# Nanobody substitutions at the sheet face of ribosomal protein bS6

The binder covers a face of β-strands on the small ribosomal subunit protein bS6 from Bacillota. Leucine, methionine and tryptophan side chains give this surface a hydrophobic patch, with glutamates, lysines and a run of threonines beside it.

Target sequence: MKKYEVLYILANNLDEAAKEAQIAKYEAIVTNAGGEVTTTKWGVKKLAYPINFKSEGYYVLTEFTANADLPLEIERQMRIAKDEVLRFMIVAKD

Starting design, a nanobody (VHH) of 113 residues: QVQLVESGGGLVQPGRSLRLSCAASGYTLGGEVVAWYRQAPGKQRELVASILSSGITLYADSVKGRFTISRDNGKNTVYLQMNSLKPEDTAVYYCNVRFYGYWGQGTQVTVSS

Predicted structure:
Amino acid sequence: MKKYEVLYILANNLDEAAKEAQIAKYEAIVTNAGGEVTTTKWGVKKLAYPINFKSEGYYVLTEFTANADLPLEIERQMRIAKDEVLRFMIVAKD
Amino acid sequence: QVQLVESGGGLVQPGRSLRLSCAASGYTLGGEVVAWYRQAPGKQRELVASILSSGITLYADSVKGRFTISRDNGKNTVYLQMNSLKPEDTAVYYCNVRFYGYWGQGTQVTVSS
Repeated sequence: MKKYEVLYILANNLDEAAKEAQIAKYEAIVTNAGGEVTTTKWGVKKLAYPINFKSEGYYVLTEFTANADLPLEIERQMRIAKDEVLRFMIVAKD
Repeated sequence: QVQLVESGGGLVQPGRSLRLSCAASGYTLGGEVVAWYRQAPGKQRELVASILSSGITLYADSVKGRFTISRDNGKNTVYLQMNSLKPEDTAVYYCNVRFYGYWGQGTQVTVSS
């Protein structure tokens, strides 16, 4: 397994339960595939550019281990969740 | 054996600057998410700044604009430049590789007139 990080931005108008549900969803994708995961909630921050007329978003950093196809599945799920996930970036750590 | 060692702390007057260093041995910090945390007496440890594998930097609102995190992979070291220090910045500062749970021993920063 290789090491990855994803920095993603949740819409700040989501309530706390909805933010936690999104985080849990992506962690579960990793753990169900046998990877390790660590999440850091940075909280509300200004966006570098407005996204969907928003100037703030809820920043989440998730570090994980996975086989090479799993990051593609996480990207796909985040693209589907476009009302919840404003932006994301996955980077391999090696 | 992995070891993280913080240095550069001290006693300074408000408005002055300090630069903290986090040097690693037995582990390569390049390509890792490295964070600085701080803990004041009687308070919970709080996240101050992080530098991501991508080079993105993130800061707590209380320090944004005053503190700068950076990395020198040639020296296997991460820095925290702390400008315009305030009494509220008084704490023990720790560096951390969060994914593996590696912590340094901490360095004391005291801002007092």

Every structure and every effect on binding described here is computed by a predictive model, and none is measured. Residues are numbered sequentially along each chain, without an antibody numbering scheme.

In the starting design, CDR2 lays L52 and I56 on the hydrophobic patch, while binder L47, S50 and L58 gather around target W42. CDR1 meets target K3, L61 and E63, and CDR3 reaches the strand that carries target T38 and T40.

## 1. V33I

V33I, in CDR1, reduces predicted binding relative to the starting design. Valine rests against target L61 and E63, and isoleucine keeps both contacts while also reaching target E5. The added contact puts more hydrocarbon beside a carboxylate, which may hinder its solvation without offering a hydrogen bond. V33 stays.

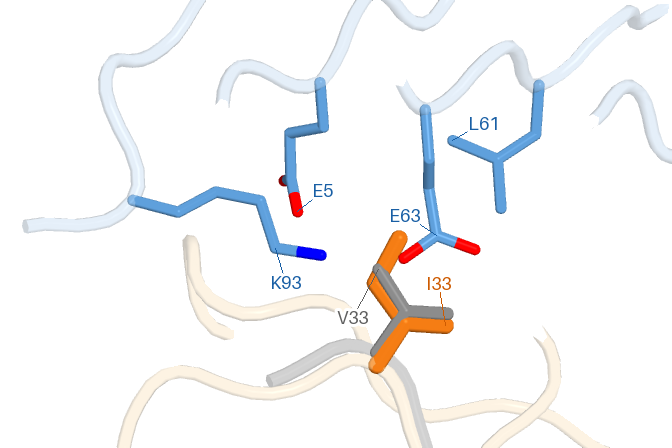
V33I beside target E5, L61, E63 and K93, with the old side chain in gray, the new one in orange and target residues in blue. The close-ups each come from a single predicted structure, whose polar contacts are dashed; the text goes by what most predictions agree on, which may be fewer bonds.

## 2. S50A

With S50A in CDR2, the nanobody is less likely to bind, by the model. Alanine touches target W42 as serine does, but elsewhere binder R98 loses its contact with target T38. The serine hydroxyl may help seat the binder, although the contacts do not show how. The substitution is dropped.

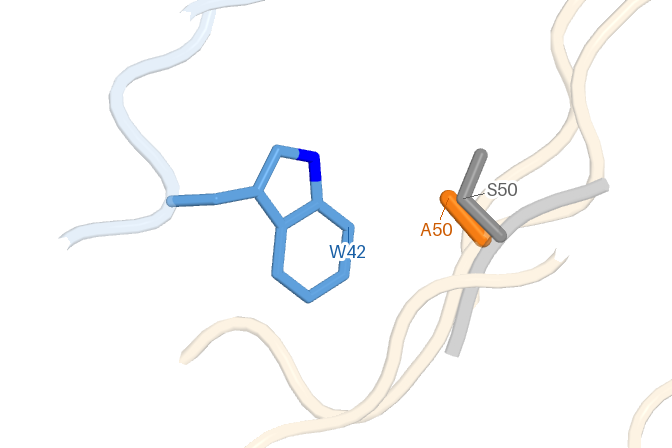
S50A next to target W42.

## 3. V33L+S53Q

V33L+S53Q is far inferior to the starting design by the score. Beforehand, V33 touches target L61 and E63, and S53 in CDR2 makes backbone and side-chain hydrogen bonds to target E5. Afterwards the model cannot place the binder reliably. Both new side chains are larger and either could crowd the area around E5, so neither can be singled out. The starting design remains the running best.

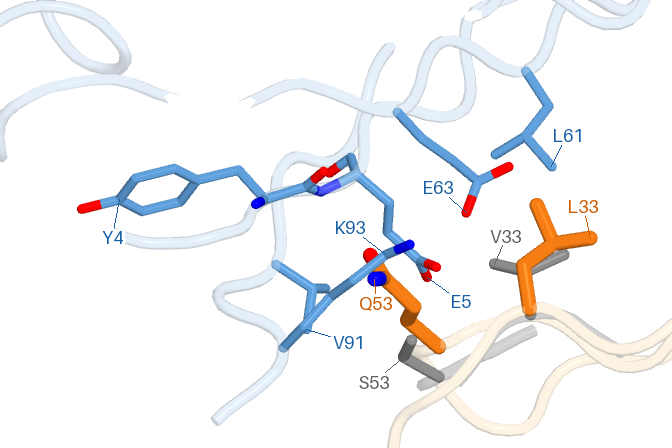
V33L+S53Q laid onto the earlier design's pose, near target E5, L61, E63 and K93.

## 4. F99W

F99W, in CDR3, leaves predicted binding essentially unchanged. Phenylalanine lies across target E36, V37, E63, F64 and T65, and tryptophan extends this footprint to target K3 and T38. Binder S54 gains a hydrogen bond to target E5, while binder Y100 loses its own to K3. The site appears to accept a larger ring, with gains and losses that may cancel. F99 is retained.

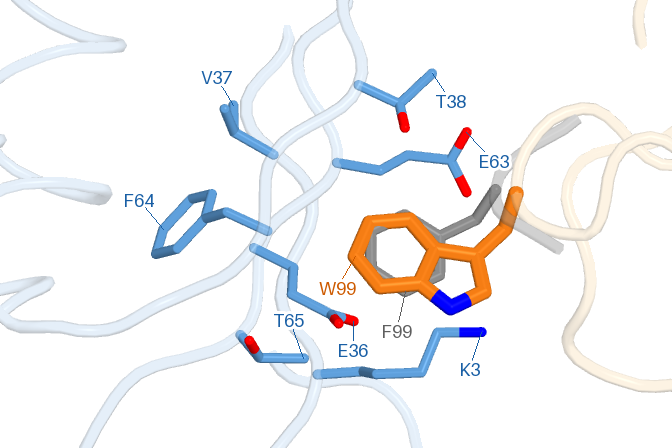
F99W among target K3, E36, V37, T38, E63, F64 and T65.

## 5. L52F

The CDR2 substitution L52F sharply reduces predicted binding. Leucine sits on target L7 and L61 in the hydrophobic patch, whereas the phenylalanine variant has no dependable docked position. Both residues are nonpolar, so shape is the likelier cause: a rigid ring may not fit where leucine does. L52 stays.

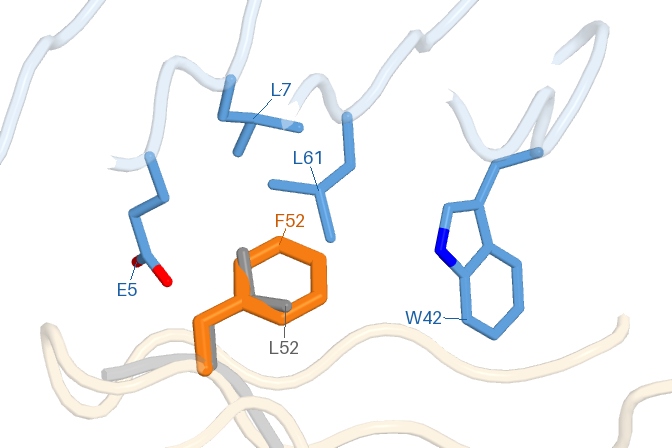
L52F with target E5, L7, W42 and L61.

## 6. R98K

R98K, in CDR3, makes the design more likely to bind, by the model. Lysine preserves arginine's contact with target T38 and its hydrogen bond to target T40, and adds a hydrogen bond to the backbone of target T39. Its compact charged tip seems to suit the oxygens along this strand better than the broad guanidinium group. This variant becomes the running best.

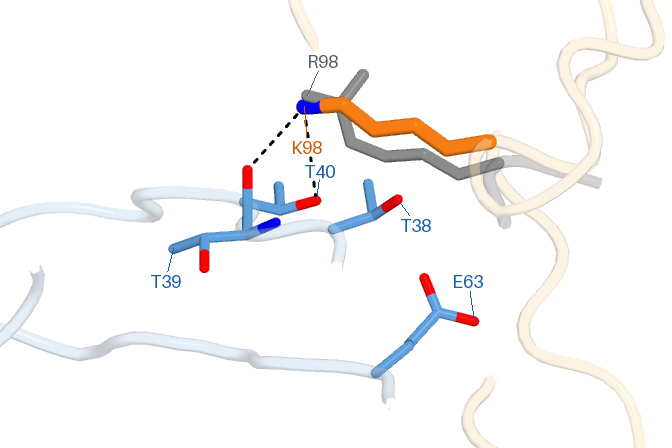
R98K alongside target T38, T39, T40 and E63.

## 7. E32D+Y100E

E32D+Y100E is inferior to the running best by the score. In CDR3, E100 forms a salt bridge with target K3, replacing tyrosine's hydrogen bond and packing. In CDR1, the shorter D32 gives up its predecessor's salt bridge and only grazes K3. Binder L58 gains a contact with target L47, but binder K98 loses its bond to the target T39 backbone. Moving the salt bridge while adding negative charge may not repay these losses. The pair is set aside.

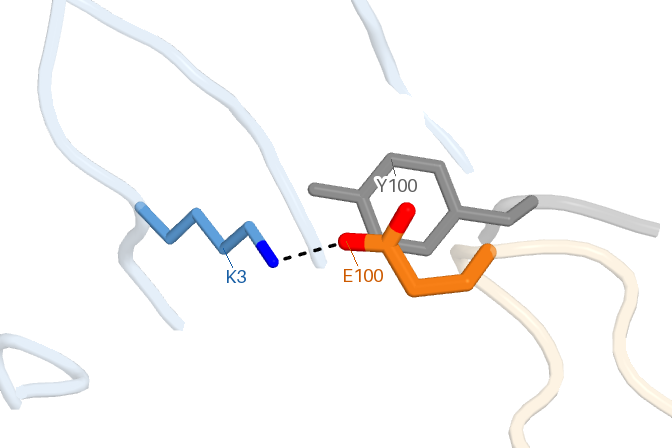
Y100E beside target K3.

## 8. Y27W+S53W

Predicted binding is greatly reduced by Y27W+S53W. In the running best, Y27 in CDR1 only brushes target K3, while S53 is hydrogen bonded to target E5. The variant yields no trustworthy complex. A bulky ring at the closely engaged position 53 is the more obvious suspect, but the pairing leaves that unproven. Neither substitution is kept.

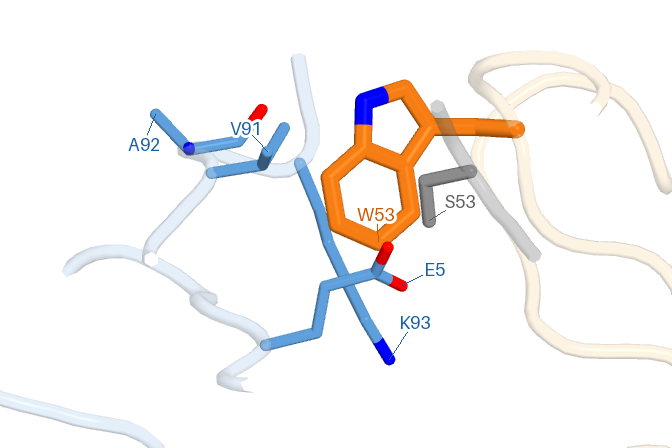
S53W superimposed on the earlier design's pose, with target E5, V91, A92 and K93.

## 9. Y27Q+F99K

By the model, Y27Q+F99K is much less likely to bind. Q27 makes no consistent contact with the target. K99 abandons the ring's packing on target E36, E63, F64 and T65 and brings a positive charge near target K3. Binder E32 also loses its salt bridge to K3 and sits near the like-charged E63, although binder S54 gains a hydrogen bond to target E5. Lost packing and repulsion plausibly combine, and the pair is discarded.

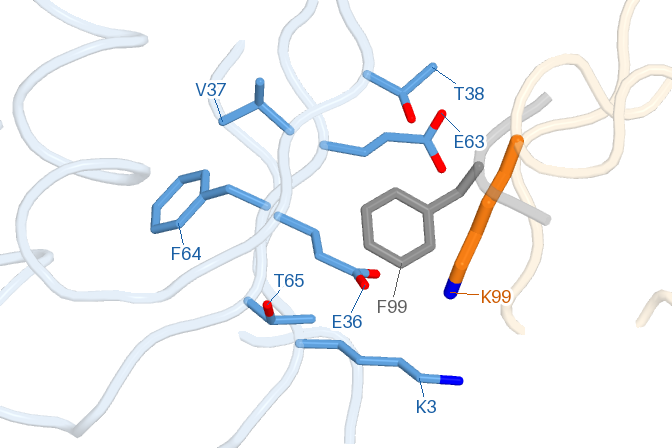
F99K with target K3, E36, E63, F64 and T65.

## 10. E32Q+Y100E

E32Q+Y100E is superior to the running best by the score. The salt bridge to target K3 passes from position 32 to E100, replacing the tyrosine's contacts, and Q32 lies loosely by target K93 and D94. Binder F99 gains contacts with target K3 and T38.

This design differs from variant 7 only at position 32, so glutamine is preferred to aspartate when E100 is present. A neutral residue probably avoids surplus negative charge near target E63 and D94. The effect of Y100E alone is unknown. Both substitutions join R98K in the running best.

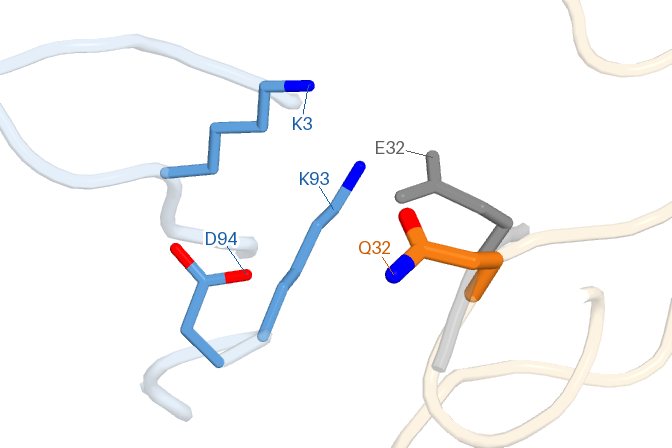
E32Q near target K3, K93 and D94.

## 11. S53Y

S53Y brings a large reduction in predicted binding. Serine's hydrogen bonds to target E5 give way to a complex that the model cannot settle on. This single substitution suggests that position 53 has little spare room, in keeping with the paired variants that put glutamine or tryptophan there. S53 is retained.

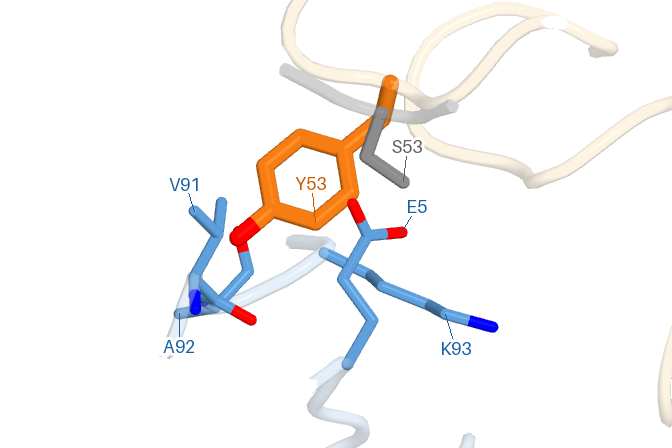
S53Y laid onto the earlier design's pose, beside target E5, V91, A92 and K93.

## 12. S50V

By the score, S50V is far inferior to the running best. Serine lies against target W42, and with valine the binder's placement becomes uncertain. A branched side chain may crowd the tryptophan. Since alanine also falls short, both the small size and the hydroxyl of serine seem to matter, and S50 stays.

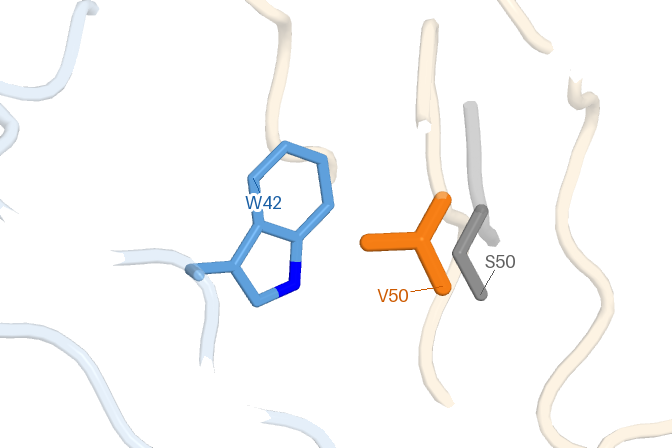
S50V against target W42.

## 13. V33P+S50K

V33P+S50K leaves the nanobody far less likely to bind, by the model. No reliable arrangement replaces the contacts of V33 with target L61 and E63 or of S50 with target W42. Proline could distort the backbone, and lysine could force a long, charged chain into a tight space. Their effects cannot be separated, and neither is carried forward.

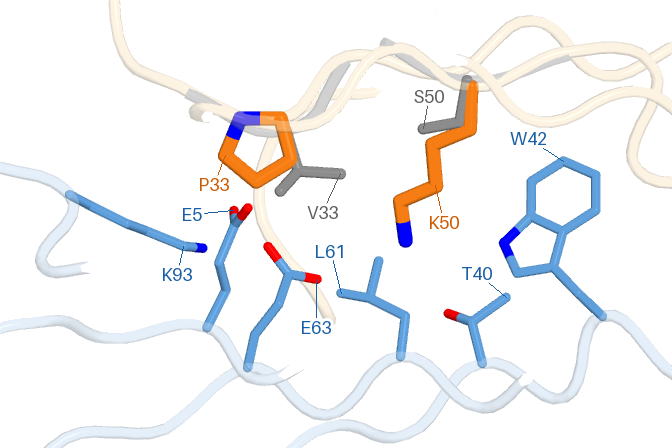
V33P+S50K overlaid on the earlier design's pose, with target E5, W42, L61 and E63.

## 14. S54A+L58W

With S54A+L58W, both in CDR2, predicted binding is strongly reduced. In the running best, S54 only skims target E5, M89 and V91, while L58 leans on target W42. The variant cannot be docked with confidence. An oversized ring beside W42 is a plausible cause, though loss of the serine hydroxyl may contribute. The running best is unchanged.

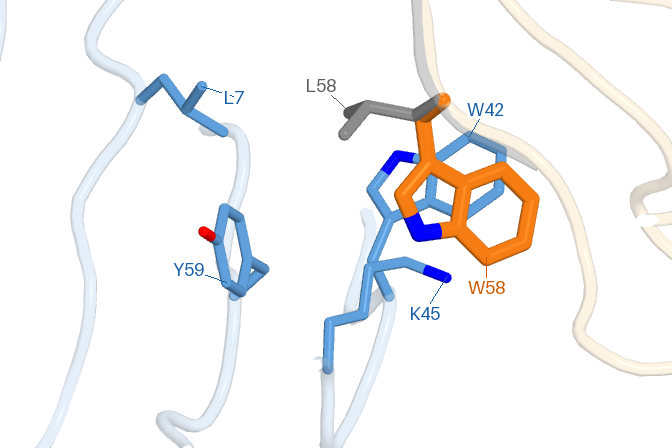
L58W placed on the earlier design's pose, among target L7, W42, K45 and Y59.

## 15. V33T

V33T improves predicted binding. Threonine exchanges valine's packing on target L61 and E63 for a hydrogen bond to target E5. Nearby, binder S53 now packs against E5 and hydrogen bonds to target K93, and binder S54 settles on target V91, while binder F99 loses touch with target E36. Threonine is close to valine in shape, so it likely gives E5 a polar partner without the bulk that isoleucine adds. T33 enters the running best.

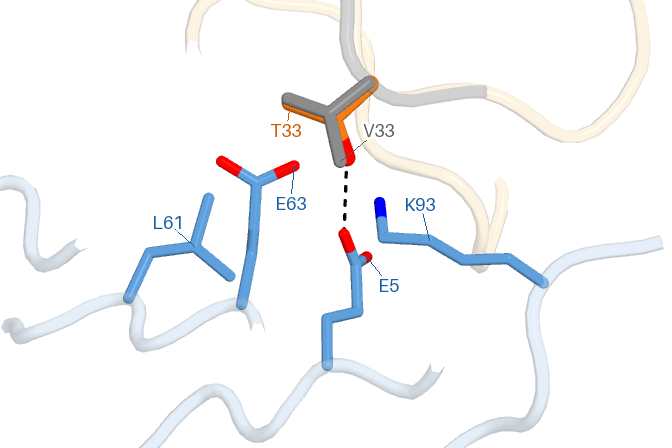
V33T with target E5, L61, E63 and K93.

## 16. L58V

The L58V variant is much inferior by the score. Leucine spans target W42 and Y59, and with valine the model finds no convincing placement. The shorter side chain may fail to reach these rings. Together with the tryptophan in variant 14, this suggests a need for leucine's particular length and shape. L58 is kept.

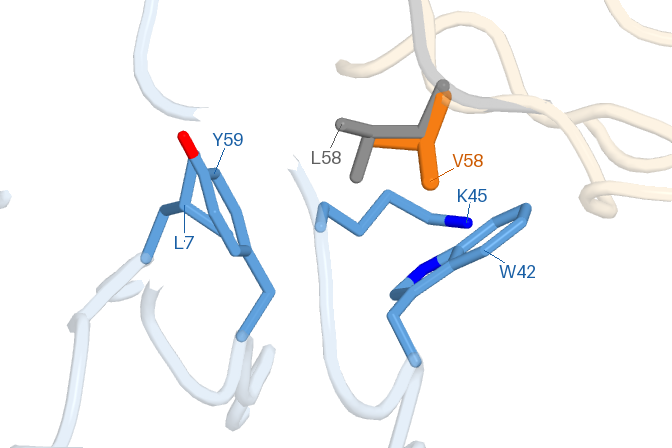
L58V laid onto the earlier design's pose, near target L7, W42, K45 and Y59.

## 17. Q32R

Q32R makes binding less likely, by the model. Arginine, like glutamine, has only glancing contact with target K93 and D94, so the contacts do not explain the result. A positive charge near target K3 and K93 might be unfavorable. Q32 stays.

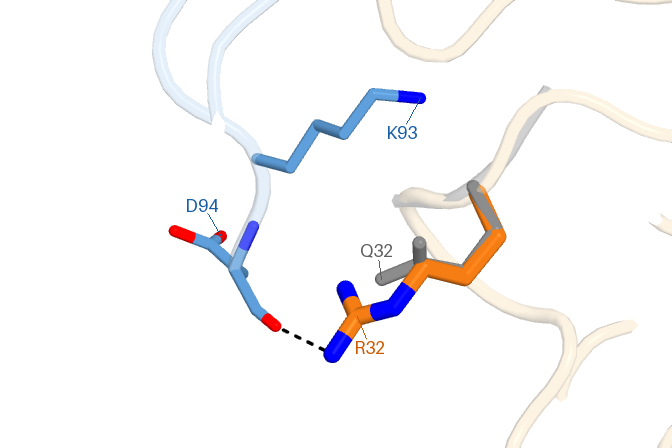
Q32R beside target K93 and D94.

## The overall best design

The overall best is variant 15, which carries E32Q+V33T+R98K+Y100E. Its predicted binding is greatly improved over the starting design, and its interface is modelled with confidence.

Final sequence: QVQLVESGGGLVQPGRSLRLSCAASGYTLGGQTVAWYRQAPGKQRELVASILSSGITLYADSVKGRFTISRDNGKNTVYLQMNSLKPEDTAVYYCNVKFEGYWGQGTQVTVSS

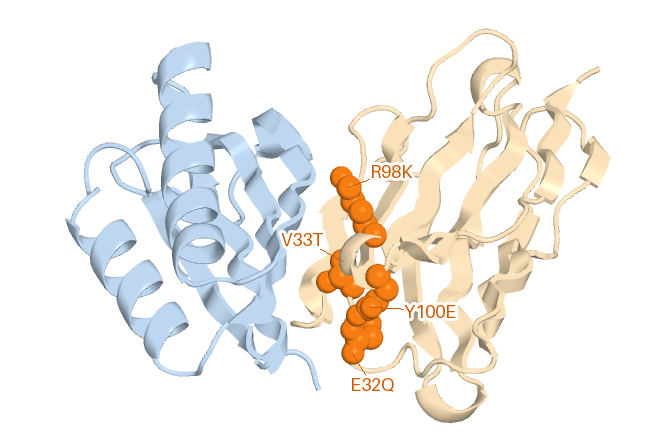
The whole final complex, with the target in pale blue, the binder in pale orange and the side chains of E32Q+V33T+R98K+Y100E as orange spheres.

## What this target wants from a binder

The predictions favor a closely fitted hydrophobic core. Binder L52 and I56 cover target L7, L61 and M89, and binder L47, S50 and L58 surround target W42. Leucine is preferred at 52 and 58, and serine at 50. Binder Y59 and D61 hold target K45 through a backbone hydrogen bond and a salt bridge, although no variant tests them.

Around this core, the model favors well-matched polar partners. The small hydroxyl side chains of binder T33 and S53 serve target E5, and a lysine at 98 bonds to target T39 and T40. Position 99 suits an aromatic ring, either phenylalanine or tryptophan. A glutamate at 100 pairs with target K3 and is favored in combination with a neutral glutamine at 32.

The predictions argue against extra bulk at binder positions 50, 52 and 53, a larger hydrophobic residue at 33, a shorter one at 58, and a charge at 32 once E100 is present. Lysine at 99 is also suspect, though it appears only in a pair. On this surface, the computed gains come with substitutions that adjust hydrogen bonds and charge without enlarging the side chain.